Editing a minibinder against a prevent-host-death family protein

The target was a prevent-host-death family protein from Actinomycetes.

Target sequence: MSPRLSHARPKWPYAHPSSQVRHVLEVLTLPRQAGADPWEAGMSAVHYDSYTEARAHLKDLLDAAEQGRVATVRRDSATTAVVDVKRLRHFLASIVPSRAQVVPEAGGWSVFIAGLPVSADGASFDEAITEMIDALREYAEDWQERLLNAPNHRDNWGLVQLISLSDDEQLRDWLVGAAR

Starting binder sequence: MRNPYLLLNEDYNYYREYGIPDFDEERIQRFARRLFILAARDWDSDDLREAARFLDRRIDALEDDDDDDDDTRIKLEIARGFREAAEDRLRRR

Backbone model:
Amino acid sequence: MSPRLSHARPKWPYAHPSSQVRHVLEVLTLPRQAGADPWEAGMSAVHYDSYTEARAHLKDLLDAAEQGRVATVRRDSATTAVVDVKRLRHFLASIVPSRAQVVPEAGGWSVFIAGLPVSADGASFDEAITEMIDALREYAEDWQERLLNAPNHRDNWGLVQLISLSDDEQLRDWLVGAAR
Amino acid sequence: MRNPYLLLNEDYNYYREYGIPDFDEERIQRFARRLFILAARDWDSDDLREAARFLDRRIDALEDDDDDDDDTRIKLEIARGFREAAEDRLRRR
């Protein structure tokens, strides 16, 4: 197995400058109580220093995440983010490229990703892709249950999140390289 | 003979060690099928027929083994998964 094929994945996270500009404009257009300068009011981020505080303001935390704002909770030594699923999935799809190879062969099609135990085949293109989606979902499930600390799998967090947050049509589009 | 077991290396040994013992027979066979598809992606029909004959002999030997521990169970179901994948590919040819 060639280590050069799998270790070249982009490092997390990359922020796109245009999305940051859009969020600033959205914050500036939100209704506000009188007197506060929106950018000076810290309206782009929500943070709670404890579980108890976050629980008391859960609606505000979730609303901030849905609006695309930074939403975080500190619990002991760990800080956790709450993130809108559609935005997270879109970002992951943009930085976790499908490296699937879809190959015609005698009597059918094969699909595989080098460096992962994920492959499928079928008599038709659609059958092979459907079987590949099933294989990806089983891998993501195995990863979350038992592989997240395995040295050769632990860096696949982004891939596993993308699989878990995608429906079948989204995974199909990702496998065949459709623009997002 | 082309060897379908070549991909049982350190990477797939972690999968074997951390995952496969908890799998039922059908799940072990699906894992094996997926390994076989990857391993055999450039094999011709003669390679597939030779592997199928080898796998038939291996399955017979494992079925005759009186040892019923997890290691023998896993080996048997991997061989069965490989054999089914070889047969499926031959049927399409």

Every structure and binding outcome here was predicted by computation, and none was measured in an experiment.

1. The first mutant combined G19A and R34D, and computed binding fell sharply below that of the starting design, our incumbent. The binder's Gly19, in a loop, had only grazed target Arg146. Its Arg34, on helix 2, had made a backbone hydrogen bond to target Ser119, rested against Ala135 and formed a salt bridge with Glu138. The mutant could not be placed reliably. An aspartate facing Glu138 plausibly turned attraction into repulsion, although the two edits were not separated.

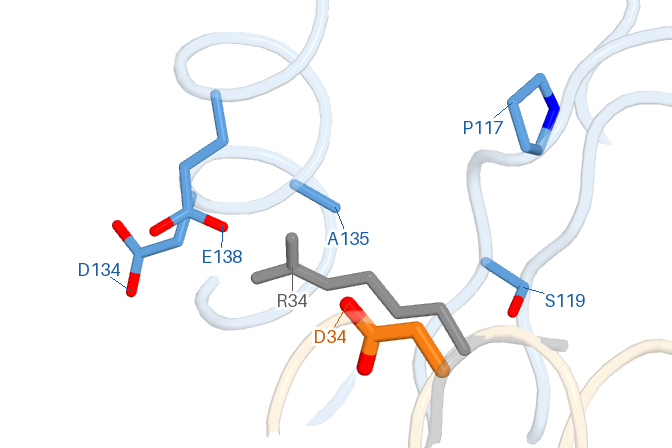
R34D laid onto the incumbent's pose near target Ser119, Ala135 and Glu138, with the old side chain gray, the new one orange and target residues blue. Only one of the repeated predictions is pictured each time, with dashes for its possible hydrogen bonds; the text goes by what most predictions agree on, which may be fewer bonds.

2. D11E reduced predicted binding. On binder helix 1, Asp11 had packed against target Asn152 and made a backbone hydrogen bond to it, whereas the longer glutamate found no lasting partner. The binder shifted, bringing its Tyr18 onto target Ala150 and its Arg27 close to target Arg146. That meeting of positive charges may explain the cost.

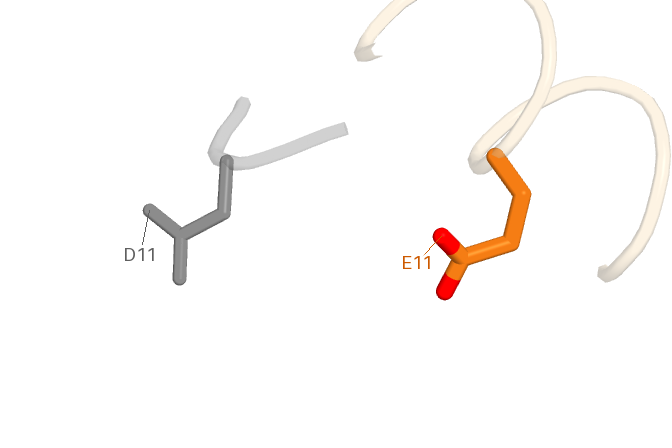
D11E, with the old binder laid onto the new pose and no target residue close enough to draw.

3. R41P was predicted to be severely damaging. The binder's Arg41, in the loop after helix 2, had lain against target Phe112, and with proline there no dependable complex emerged. Proline cannot stretch across an aromatic ring as arginine can, and it restricts the backbone, so either lost packing or a distorted loop could have been responsible.

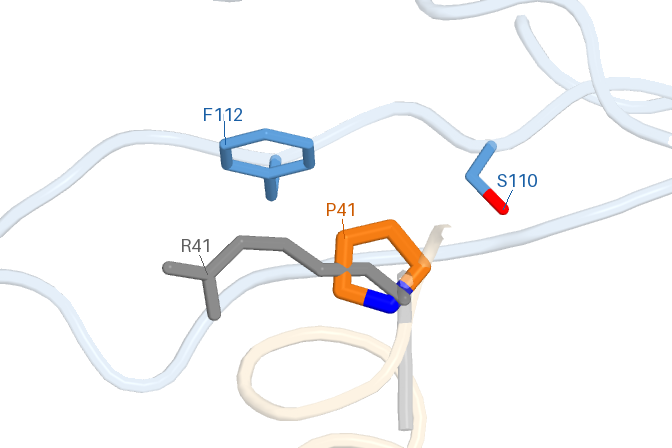
R41P beside target Ser110 and Phe112.

4. The calculation strongly disfavored R89M. From binder helix 4, Arg89 had formed salt bridges with target Glu105 and Asp121, while the mutant's position on the target was uncertain. Methionine keeps a long, flexible side chain but carries no charge, which suggests that length alone did not satisfy this acidic patch.

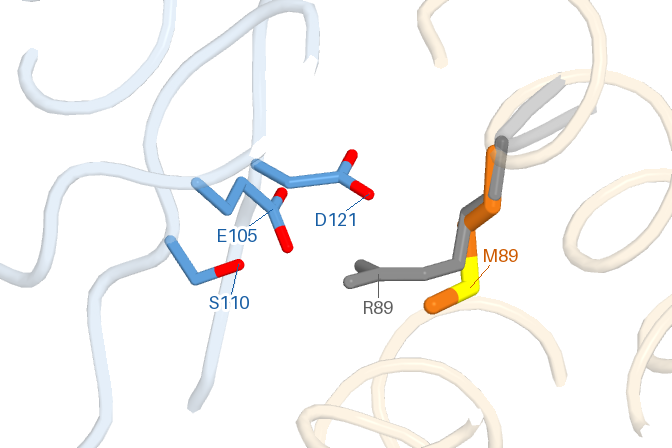
R89M laid onto the incumbent's pose, with target Glu105, Ser110 and Asp121.

5. With Y12I and R34H together, computed binding went far down. The binder's Tyr12, on helix 1, had packed against target Pro117, and its Arg34 had engaged target Ser119, Ala135 and Glu138. No convincing arrangement replaced these contacts. Isoleucine lacks the flat face that suits a proline ring, and histidine is shorter than arginine and mostly neutral, so either edit might have done the harm.

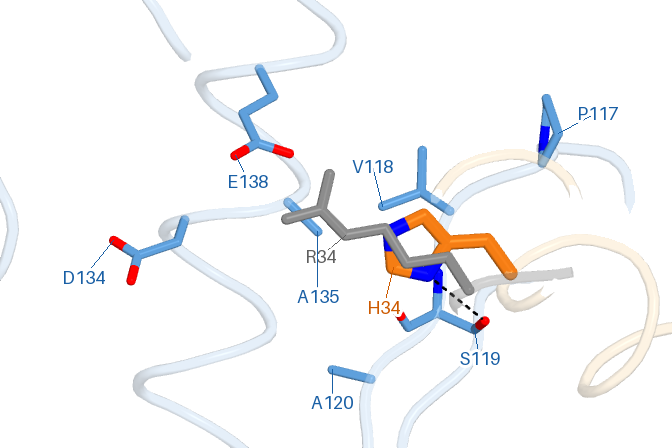
R34H among target Pro117, Ser119, Ala135 and Glu138.

6. R33Y was disfavored by the calculation. Arg33, on binder helix 2, had held no steady contact with the target, and the tyrosine merely brushed target Asp121. These contacts did not explain the result, though removing a positive charge near an acidic surface may have mattered.

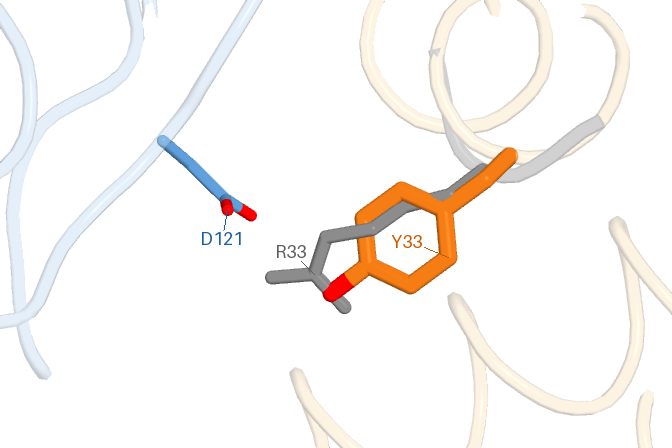
R33Y next to target Asp121.

7. Pairing Y14F with R92H greatly reduced predicted binding. The binder's Tyr14, on helix 1, had leaned on target Pro151 and Asn152. Its Arg92, on helix 4, had covered target Gly107 and Gly122 and formed a salt bridge with Asp121. The mutant had no well-defined binding mode, and because a hydroxyl and a charged group were removed together, neither could be singled out.

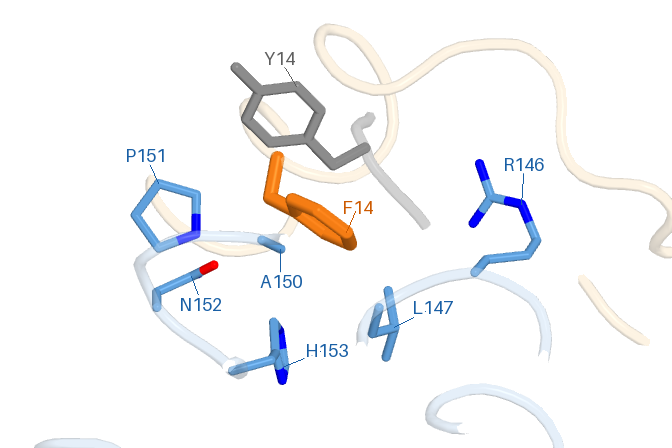
Y14F near target Pro151, Asn152 and His153.

8. R92Q, on its own, sent computed binding steeply down, and the binder could no longer be located with confidence. Glutamine can donate hydrogen bonds, but it has neither the charge nor the reach with which the binder's Arg92 met target Asp121. The lost salt bridge was a likely cause, perhaps along with the packing over the target's glycines.

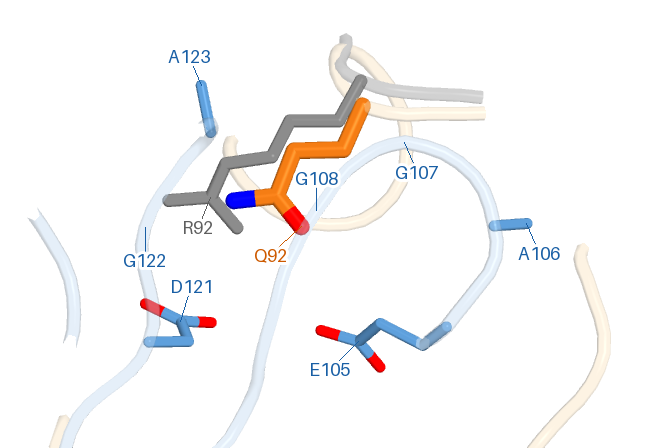
R92Q laid onto the incumbent's pose, with target Gly107, Asp121 and Gly122.

9. The mutant carrying R33D and L38H was heavily disfavored. On binder helix 2, Arg33 had lacked a steady partner, while Leu38 had sat against target Phe112. The new complex was too uncertain to interpret. Histidine may have fitted poorly beside that ring, or aspartate may have been repelled by target Asp121.

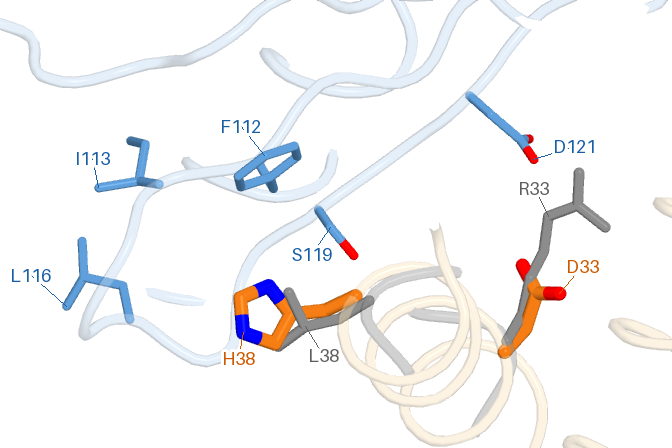
L38H and R33D with target Phe112, Leu116, Ser119 and Asp121.

10. R34W was predicted to be damaging. The binder's new tryptophan kept the backbone hydrogen bond to target Ser119 and spread over Pro117, Val118, Ala135, Glu138 and Tyr139, but the salt bridge to Glu138 was gone. As the pose moved, binder Tyr18 reached target Asn152, and binder Arg27 packed against target Asp142 and paired with Glu145. Meanwhile, binder Arg89 lost its bridge to target Glu105, and binder Arg92 left target Gly107. Broader packing apparently did not repay those losses, and the starting design remained the incumbent.

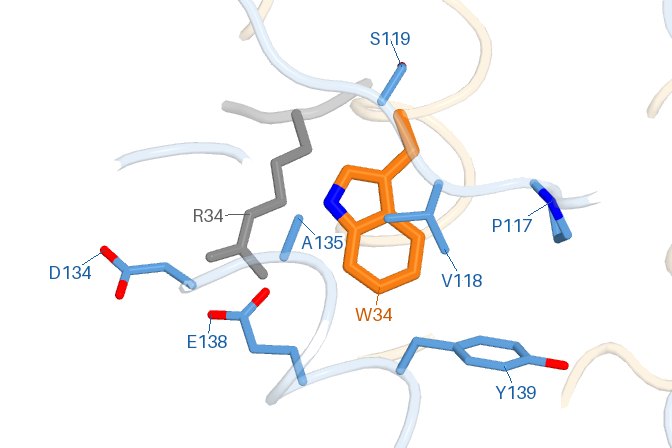
R34W among target Pro117, Val118, Ser119, Ala135, Glu138 and Tyr139.

11. With K27K's neighbours unchanged, the pair R27K and L38Q improved predicted binding. On binder helix 2, Lys27 preserved the salt bridges to target Glu138 and Asp142, though not arginine's packing against Glu138. The binder's Gln38 still lay against target Phe112 and added a hydrogen bond to the backbone of Leu116. Elsewhere, binder Arg89 gained a hydrogen bond to target Ser110, and binder Arg92 came off target Gly122. An amide that satisfies exposed backbone is an appealing explanation, but neither edit was tested alone. Both were carried forward in the new incumbent.

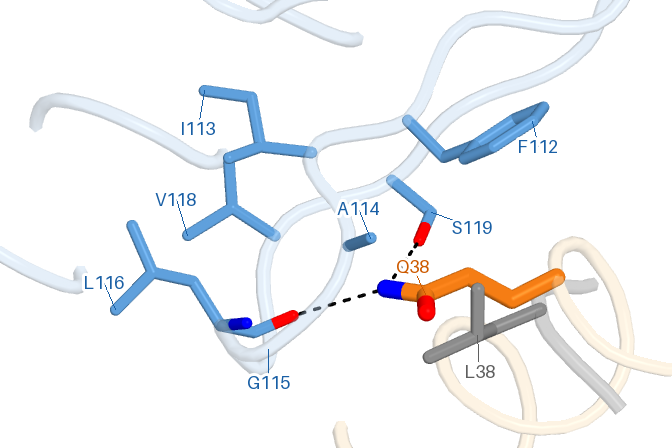
L38Q beside target Phe112, Gly115, Leu116 and Ser119.

12. Adding R41P and R89A drove computed binding far below the incumbent's. The binder's Arg41 had rested on target Phe112, and its Arg89 had bridged to target Glu105 and Asp121 while hydrogen bonding to Ser110. No trustworthy pose remained. Alanine can supply none of those polar interactions, but R41P had already been harmful alone, so the share due to R89A was unclear.

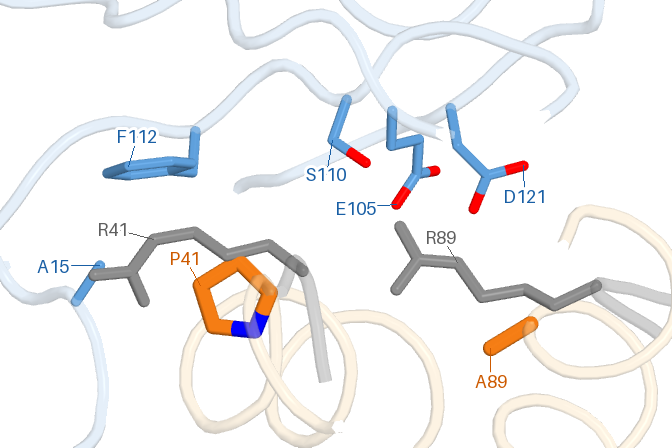
R89A and R41P with target Glu105, Ser110, Phe112 and Asp121.

13. D11T was strongly favored by the calculation. In the incumbent, binder Asp11 had only skimmed target Asn152 and His153, and threonine made no persistent contact at all. The pose shifted, however. Binder Tyr14 gained a hydrogen bond to the backbone of target Gly115 and packed against His153, while binder Tyr18 settled onto target Pro117. Binder Tyr15 gave up its contacts with target Pro117, Asp142 and Leu147. The benefit therefore seemed indirect: a small, neutral residue may have let helix 1 sit in a way that aspartate and glutamate did not. This mutant became the incumbent.

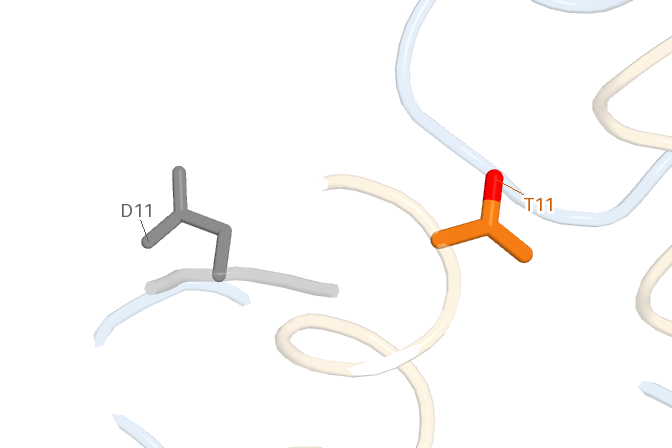
D11T, with the old binder laid onto the new pose and no target residue near enough to show.

14. Predicted binding was much reduced by K27N with R93L. The binder's Lys27 had paired with target Glu138 and Asp142, and its terminal Arg93 had packed against target Ala106. The calculation could not settle on a placement for the mutant. A short, neutral asparagine would be expected to forfeit those salt bridges, although the leucine may have contributed too.

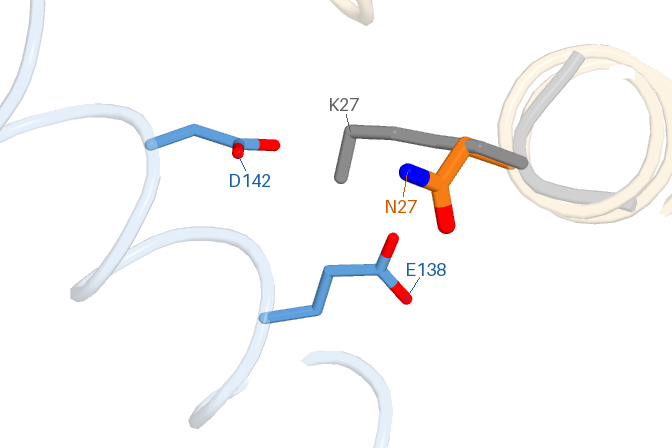
K27N laid onto the incumbent's pose, with target Glu138 and Asp142.

15. I20D and R89N together were predicted to be highly damaging. The binder's Ile20, in the loop after helix 1, had packed against target Arg146, and its Arg89 had bridged to target Glu105 and Asp121. Aspartate might in principle pair with Arg146, but no credible complex appeared to support that idea. Losing the charge at binder position 89 could have sufficed, as R89M suggested.

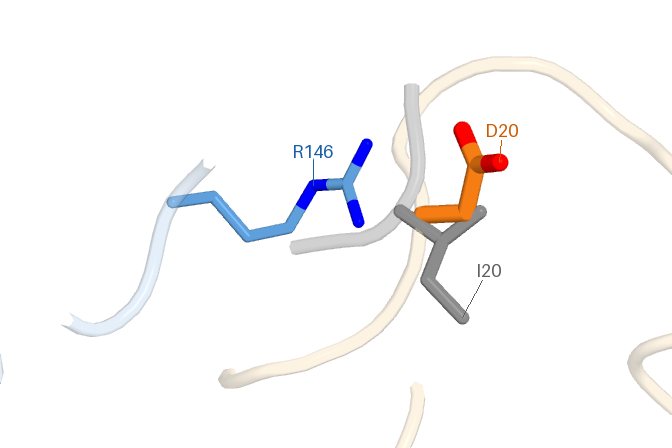
I20D laid onto the incumbent's pose beside target Arg146.

16. Q38R with R92Y lowered computed binding by a wide margin. In the incumbent, binder Gln38 had packed against target Phe112 and hydrogen bonded to Ser119 and to the backbone of Ile113, Gly115 and Leu116. Binder Arg92 had lain across target Gly107 and Asp121 through Ala123, with a salt bridge to Asp121. The mutant's interface was left unresolved. Arginine is bulkier than glutamine and its side chain cannot accept hydrogen bonds, while tyrosine lacks a positive charge, so both edits were plausible causes.

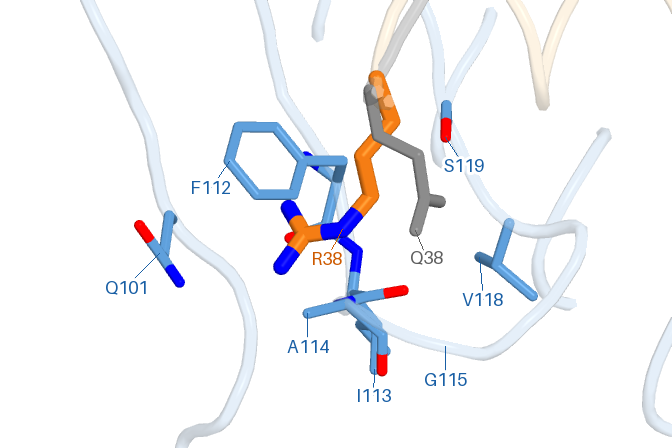
Q38R laid onto the incumbent's pose, with target Phe112, Ile113, Gly115 and Ser119.

17. The combination of I20L and R89Q was strongly disfavored, and the incumbent stayed. The packing of binder Ile20 on target Arg146 and the bridges from binder Arg89 to target Glu105 and Asp121 gave way to an uncertain pose. Leucine is a conservative replacement, so suspicion fell mainly on the lost charge, in keeping with every other neutral residue tried at position 89. A cost from the altered branching could not be excluded.

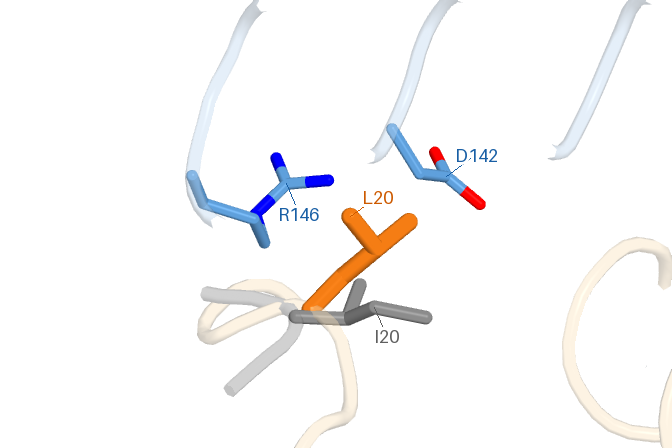
I20L laid onto the incumbent's pose near target Asp142 and Arg146.

The best design overall was mutant 13, carrying D11T, R27K and L38Q. Its predicted binding was greatly improved over the start, and its interface was modelled with confidence.

Final binder sequence: MRNPYLLLNETYNYYREYGIPDFDEEKIQRFARRLFIQAARDWDSDDLREAARFLDRRIDALEDDDDDDDDTRIKLEIARGFREAAEDRLRRR

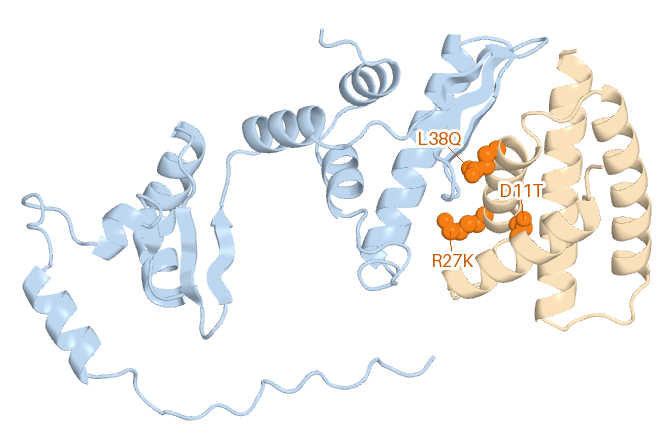
The whole final complex, with the target pale blue, the binder pale orange and the side chains that differ from the start as orange spheres.

For this target, the predictions favored long, positively charged side chains facing two acidic patches. The binder's Lys27, Arg30 and Arg34 met target Glu138, with Lys27 also reaching Asp142. Its Arg89 and Arg92 met target Asp121, with Arg89 also reaching Glu105. Single edits supported keeping arginine at binder positions 34, 89 and 92, whereas either lysine or arginine formed the bridges at 27.

Between those patches, the favored design placed a glutamine at binder position 38 to hydrogen bond with the target's loop backbone, while binder Arg41 lay on target Phe112 and binder Ile37 on target Ser119 through Asp121. The binder's Tyr18, Phe31 and Leu35 offered aromatic and nonpolar surfaces to target Pro117, and its Tyr14 reached target Gly115 and His153. At binder position 11, threonine was preferred to either acid, even without a contact of its own.

The predictions argued against neutralizing the salt-bridging residues, trading Arg34 for aromatic bulk, or putting tyrosine at position 33 or proline at 41. Histidine and arginine at 38 also deserved caution, although each was tried only alongside another edit.